# Binder substitutions against a *Rhizobium* HTH luxR-type domain-containing protein

Target sequence: MTWKLSPFERSCLWWISVGRSVAEIALLEGKGEAEIRLCLDRAVVSLGATSMEDALKKANLLRSDRLIVPR

Starting minibinder: SEKEYLEQLDEMKEFFKDMAKELKNPKLQKKMEKLVDEVISEAKKEAPKKLKAAEKKKGSSAEEEAVAIDIYRKANQKGQRAFPELEKEEEES

A model of the two together, with the target as the first chain:
């Protein structure tokens, strides 16, 4: 394994990649929005990424040229 | 729509199968893939009845989406739980 993301962190990134908002991810993961935001911020740092799009590329979750919409 | 919700389950299946490729033992990879197939298949069997019931109530897309989110959450939790268990088994071998 070339990176240290938990299954939870990877699922959060995946939900972003399929176009879900933080509010939707909170419902999908059964957690608070703040916890999801913290999880995503930590995942970006762990991957050494400069943006969410960069993080998705590094996690091999970016399948197309589509813009990632979450803020 | 029901079609879009089933497609999301198929994408979730592929996500977890891609995660399983990180396991080094091919037997454990196949074990994870089989579990994912079973989890998604169970969700697909439950979805039509729950989604049709939600659609009938006031024709509300919000109720339909809430039902879909619940289905996804349960399936997602099962996949997330299984992976660390298999990863631990791989380390012990």
């Amino acid at each position: 394994m070339t990176w240290k993301l938990s299954p939870f962190e990877r699922s959060c990134l995946w939900w972003i990649s399929v176009g879900r908002s933080v509010a939707e991810i909170a419902l999908l993961e059964g957690k608070g929005e703040a916890e999801i935001r913290l999880c995503l911020d930590r995942a970006v740092v762990s991957l050494g990424a400069t943006s969410m799009e960069d993080a998705l590329k590094k996690a091999n979750l970016l399948r197309s040229d589509r813009l990632i919409v979450p803020r | 729509s029901e079609k879009e919700y089933l497609e999301q389950l198929d994408e979730m299946k592929e996500f977890f199968k891609d995660m399983a490729k990180e396991l080094k033992n091919p037997k454990l990879q196949k074990k994870m893939e089989k579990l994912v197939d079973e989890v998604i298949s169970e969700a697909k069997k439950e979805a039509p009845k729950k989604l049709k019931a939600a659609e009938k109530k006031k024709g509300s897309s919000a109720e339909e989406e809430a039902v879909a989110i619940d289905i996804y959450r349960k399936a997602n939790q099962k996949g997330q739980r299984a992976f660390p268990e298999l990863e631990k088994e791989e380390e012990e071998s």

Every structure and effect described here is derived by comparing computed predictions, and none is measured.

## 1. Binder positions 8 and 19

Against the starting design, p.Gln8Leu with p.Met19Trp is predicted to give a much poorer binder. Both lie in helix 1, where Gln8 grazes target Trp14, Trp15, Val18 and Arg20, and Met19 rests on target Arg10. The mutant has no reliable placement. A rigid indole may not fit where flexible methionine does, but neither substitution is isolated.

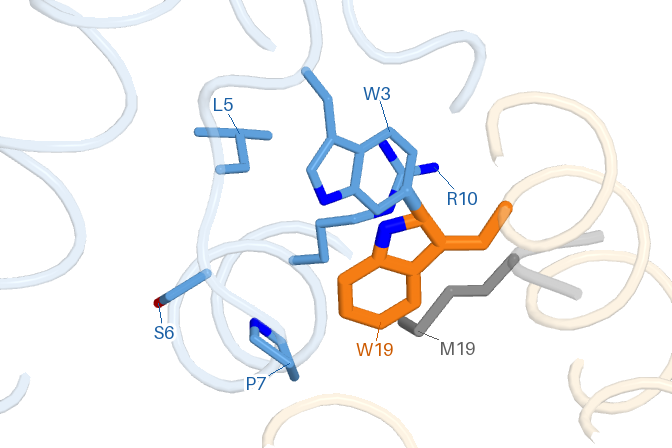
p.Met19Trp near target Pro7 and Arg10, with the old side chain gray, the new one orange and target residues blue. In every panel, a dashed line is a polar contact in that particular model; the text counts only contacts that most of the models share.

## 2. Binder positions 11, 73 and 77

Were the binder to take on p.Glu11Met, p.Arg73Lys and p.Gln77Arg, a large loss of binding would be expected. Originally, Glu11 brushes target Trp14 and Val18, while in helix 3 Arg73 lies against target Leu28 and Gln77 skims target Glu29. The new complex is too uncertain to show which change matters.

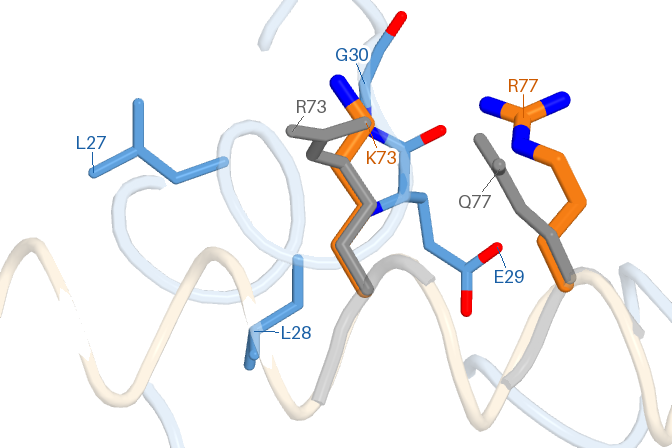
p.Arg73Lys and p.Gln77Arg, superposed on the earlier pose, beside target Leu28 and Glu29.

## 3. Binder positions 7 and 53

For predicted binding, p.Glu7Ser with p.Ala53Glu is beneficial, and both are carried forward. Neither site, in helices 1 and 2 respectively, holds a steady target contact before or after. Binder Gln80 gains packing against target Ser11, so the effect may be indirect.

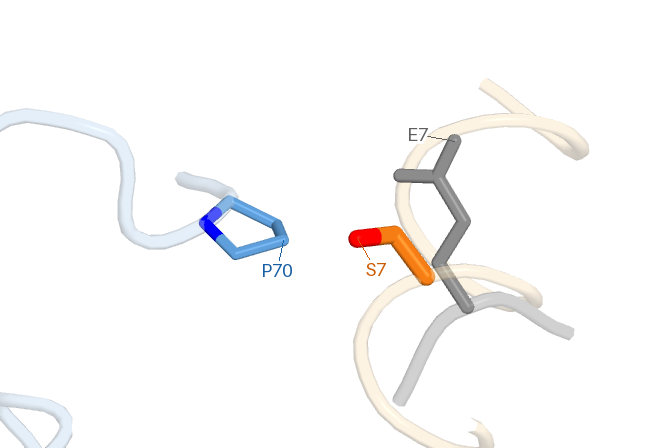
p.Glu7Ser with target Pro70.

## 4. Binder positions 47, 66 and 83

The next mutant combines p.Ala47Leu, p.Ala66Met and p.Phe83Tyr: modelled binding improves, and all three are kept. Position 47, in helix 2, stays off the interface. In helix 3, the longer Met66 just reaches target Leu27, and Tyr83 preserves the ring packing on target Pro7. Binder Gln8 also settles against target Trp15. Added nonpolar contact may help, though no single substitution can be credited.

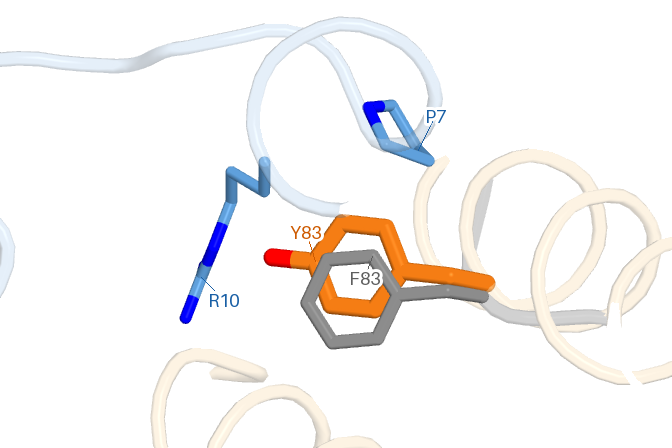
p.Phe83Tyr beside target Pro7 and Arg10.

## 5. Binder position 59

The p.Gly59Ala mutant is predicted to bind about as tightly as the best design so far, and is not adopted. This loop position has no lasting target contact in either form. Binder Tyr72 loses its packing on target Trp15, at no evident cost.

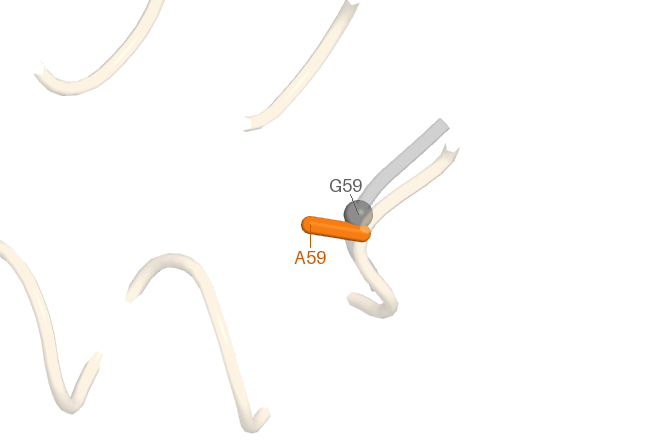
p.Gly59Ala, with no target residue near enough to draw.

## 6. Binder positions 22 and 87

In the model, p.Glu22Leu with p.Glu87Asp leaves the binder far worse at binding. Two salt bridges disappear: binder Glu22 (helix 1) to target Arg10, and binder Glu87 (helix 3) to target Lys4. Leu22 meets target Trp3 instead, while the shorter Asp87 finds no partner. Binder Gln80 also loses its hydrogen bond to target Glu29, and Gln8 its packing on target Trp15. This basic patch plausibly needs acids long enough to reach it.

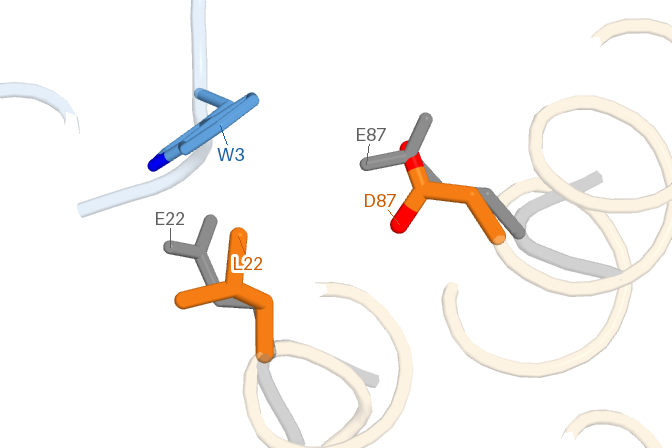
p.Glu22Leu and p.Glu87Asp with target Trp3, the old binder superposed on the new pose.

## 7. Binder positions 11 and 22

Against the best design so far, p.Glu11Arg with p.Glu22Ile is predicted to give a much poorer binder. No dependable arrangement emerges. Isoleucine cannot replace the salt bridge to target Arg10, and Arg11 reverses a charge beside target Trp14 and Val18. Removing two acids near a basic surface may explain the loss.

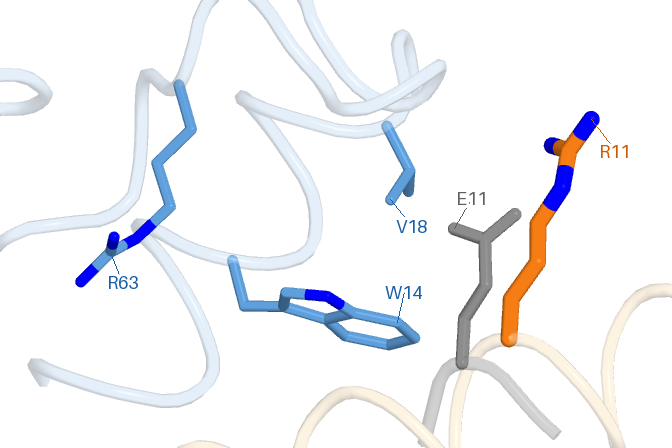
p.Glu11Arg near target Trp14, Val18 and Arg63.

## 8. Binder positions 8 and 72

Introducing p.Gln8Glu and p.Tyr72Ile is expected to weaken binding. Glu8 keeps its contact with target Trp15 and turns a hydrogen bond to target Arg20 into a salt bridge. Ile72, in helix 3, touches target Trp15 and Leu28 as tyrosine does. However, binder Glu65 loses its own bridge to Arg20, and binder Asn76 its hydrogen bond to target Ser11. The new ion pair may merely displace an existing one.

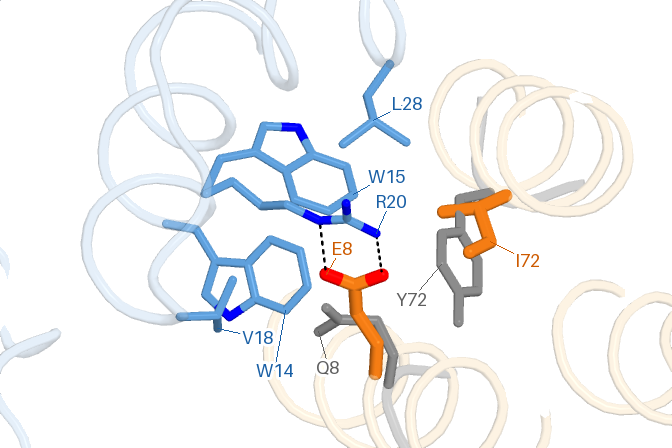
p.Gln8Glu and p.Tyr72Ile among target Trp15, Arg20 and Leu28.

## 9. Binder position 72

As far as modelled binding goes, p.Tyr72Phe is detrimental. The ring retains target Leu28 but loses target Trp15, as does binder Gln8. Only a hydroxyl is removed, which suggests that it helps seat this part of the interface, although no hydrogen bond from it is identified.

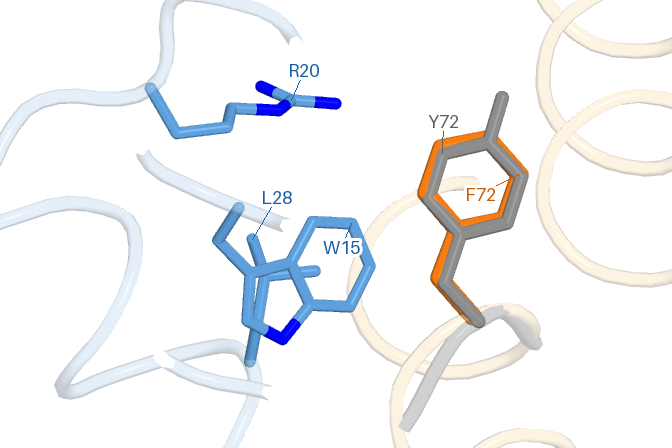
p.Tyr72Phe near target Trp15, Arg20 and Leu28.

## 10. Binder positions 15, 18 and 22

Here p.Phe15Ile, p.Asp18Ser and p.Glu22Gly are combined in helix 1: predicted binding worsens sharply. The mutant cannot be placed with confidence. It gives up the ring lying against target Arg10, Ser11, Trp14 and Leu61, along with the Glu22 salt bridge to Arg10; Asp18 has no steady contact to lose. Glycine may also loosen the helix.

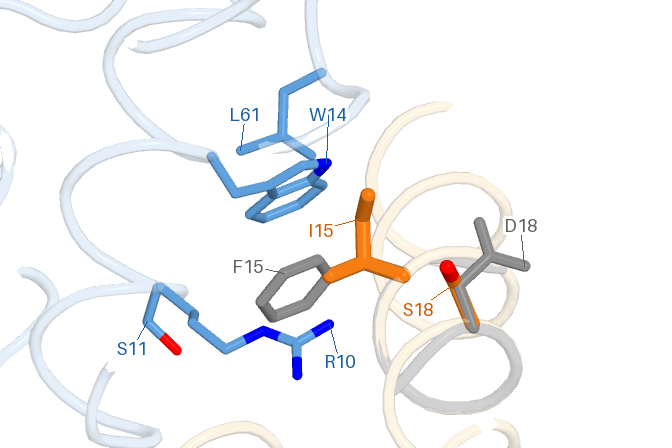
p.Phe15Ile and p.Asp18Ser, superposed on the earlier pose, near target Arg10, Ser11, Trp14 and Leu61.

## 11. Binder position 84

The p.Pro84Thr mutant is computed to bind more tightly than the best design so far, and replaces it. Threonine only grazes target Pro7, which proline packs against, and binder Gln80 loses its packing on target Ser11. The contacts therefore do not explain the gain. Restoring a backbone amide hydrogen may let helix 3 form more regularly.

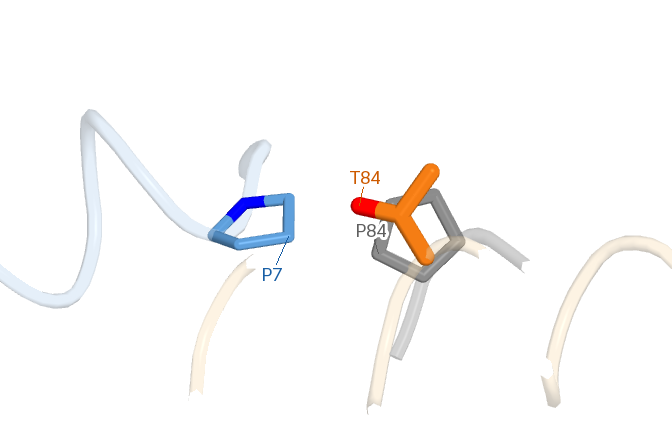
p.Pro84Thr beside target Pro7.

## 12. Binder positions 8, 12 and 65

In the model, p.Gln8Leu, p.Met12Phe and p.Glu65Ala together leave the binder far worse at binding. Leu8 turns a light touch on target Trp14 into packing, and Phe12, in helix 1, contacts target Trp14 and Trp15 as methionine does. Ala65, in helix 3, gives up both the salt bridge to target Arg20 and an unfavorable approach to target Glu24. The lost bridge or crowding by the new ring could contribute.

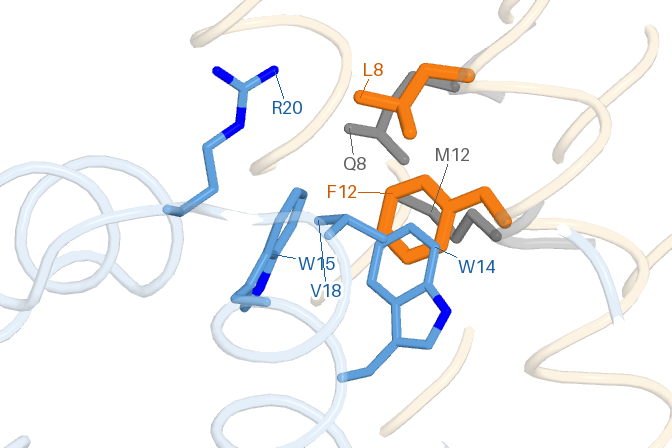
p.Gln8Leu and p.Met12Phe beside target Trp14, Trp15, Val18 and Arg20.

## 13. Binder positions 15 and 77

Against the best design so far, p.Phe15Ile with p.Gln77Val is predicted to give a much poorer binder. Ile15 keeps target Arg10 and Trp14 but loses Ser11, and Val77 drops a faint contact with target Glu29. Binder Asn76 leaves target Trp15, while binder Gln8 and Glu11 gain packing on Trp14. Both mutants containing Ile15 fare badly, suggesting that a branched side chain fills this site less well than a flat ring.

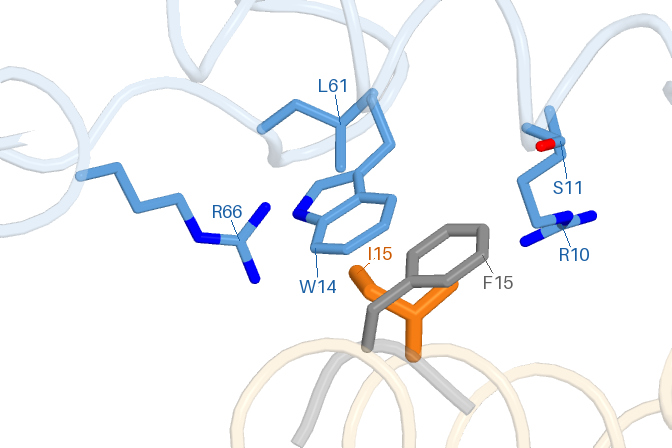
p.Phe15Ile among target Arg10, Ser11 and Trp14.

## 14. Binder positions 69, 73 and 83

With p.Ile69Phe, p.Arg73Leu and p.Tyr83Leu, a large loss of binding is expected. Three helix 3 contacts are altered at once: Ile69 on target Leu27 and Leu28, Arg73 on Leu28, and Tyr83 on target Pro7. The resulting structure is too uncertain to interpret. The replacements are all nonpolar, so shape may matter more here than hydrophobicity.

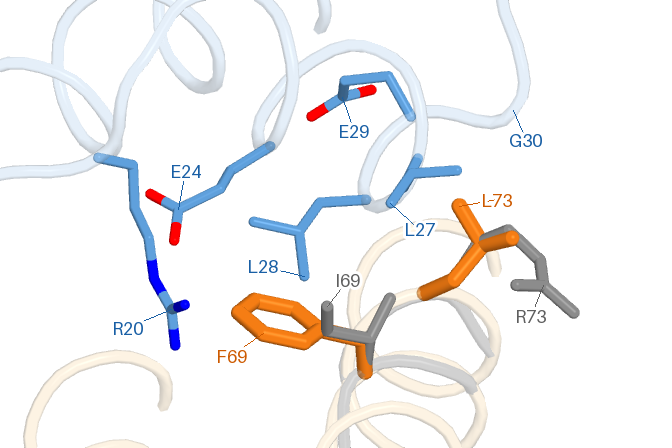
p.Ile69Phe and p.Arg73Leu, superposed on the earlier pose, near target Leu27 and Leu28.

## 15. Binder positions 8, 35 and 39

For predicted binding, the combination of p.Gln8Leu, p.Leu35Ala and p.Val39Ile is neutral, and it is not retained. Leu8 packs against target Trp14 and Val18, which glutamine only brushes, while the two helix 2 sites stay off the interface. Leu8 thus seems tolerable, pointing to its companion substitutions as the likelier causes of the losses in mutants 1 and 12.

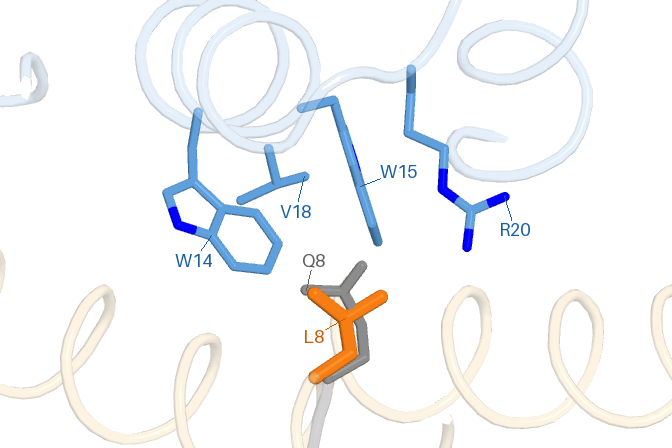
p.Gln8Leu near target Trp14 and Val18.

## 16. Binder position 61

This mutant carries p.Ser61Glu alone: modelled binding holds, and the best design so far stands. Neither side chain at this helix 3 site makes a steady target contact, so the added charge presumably has no partner.

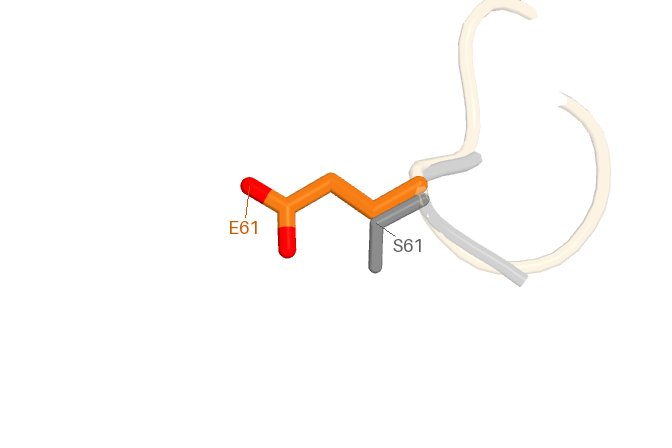
p.Ser61Glu, with no target residue within drawing range.

## 17. Binder positions 65, 72 and 83

The mutant bearing p.Glu65Ala, p.Tyr72Leu and p.Tyr83Glu is predicted to bind about as tightly as the best design so far, and is not adopted. Ala65 loses the bridge to target Arg20, Leu72 keeps target Leu28 but not Trp15, and binder Met19 leaves target Pro7. In exchange, Glu83 stays on Pro7 and, with binder Glu87, forms salt bridges to target Arg10. Binder Gln8 hydrogen-bonds to Arg20, and Gln80 regains packing on target Ser11. Gains may offset losses, and Glu65 appears dispensable in this setting.

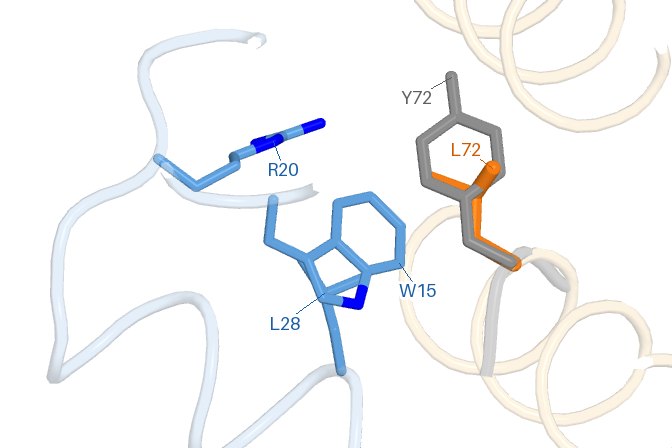
p.Tyr72Leu near target Trp15, Arg20 and Leu28.

## The resulting design and the target's preferences

The best design overall is mutant 11, which carries p.Glu7Ser, p.Ala47Leu, p.Ala53Glu, p.Ala66Met, p.Phe83Tyr and p.Pro84Thr. Its interface is modelled confidently, and its predicted binding is far better than that of the starting design.

Final sequence: SEKEYLSQLDEMKEFFKDMAKELKNPKLQKKMEKLVDEVISEAKKELPKKLKEAEKKKGSSAEEEMVAIDIYRKANQKGQRAYTELEKEEEES

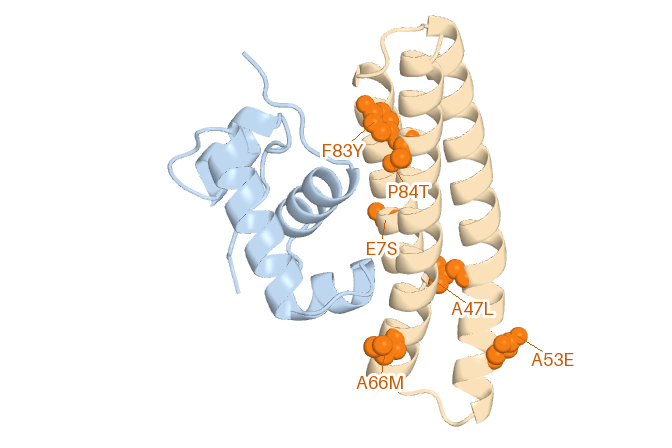
The final complex, with the target pale blue, the binder pale orange and side chains differing from the start as orange spheres.

The predictions favor an interface carried by binder helices 1 and 3. Helix 1 supplies the aromatic Phe15 against target Arg10, Ser11 and Trp14, flanked by flexible methionines: Met12 on target Trp14 and Trp15, and Met19 on target Pro7 and Arg10. Helix 3 covers target Leu27 and Leu28 with the nonpolar Met66 and Ile69, the Tyr72 ring and the long Arg73 side chain. Its Asn76 and Gln80 amides hydrogen-bond to target Ser11 and Glu29, and Tyr83 rests on Pro7, with threonine preferred to proline at position 84.

Around this core, the models pair binder glutamates with target bases: Glu11 with Arg66, Glu65 with Arg20 and Glu87 with Lys4. Glu22 also seems worth keeping, although its bridge to Arg10 is not seen in the final model. The predictions disfavor removing the Tyr72 hydroxyl and, less certainly because these changes come only in combinations, replacing Glu11, Phe15, Glu22 or Arg73, or placing bulky rings at positions 12, 19 and 69.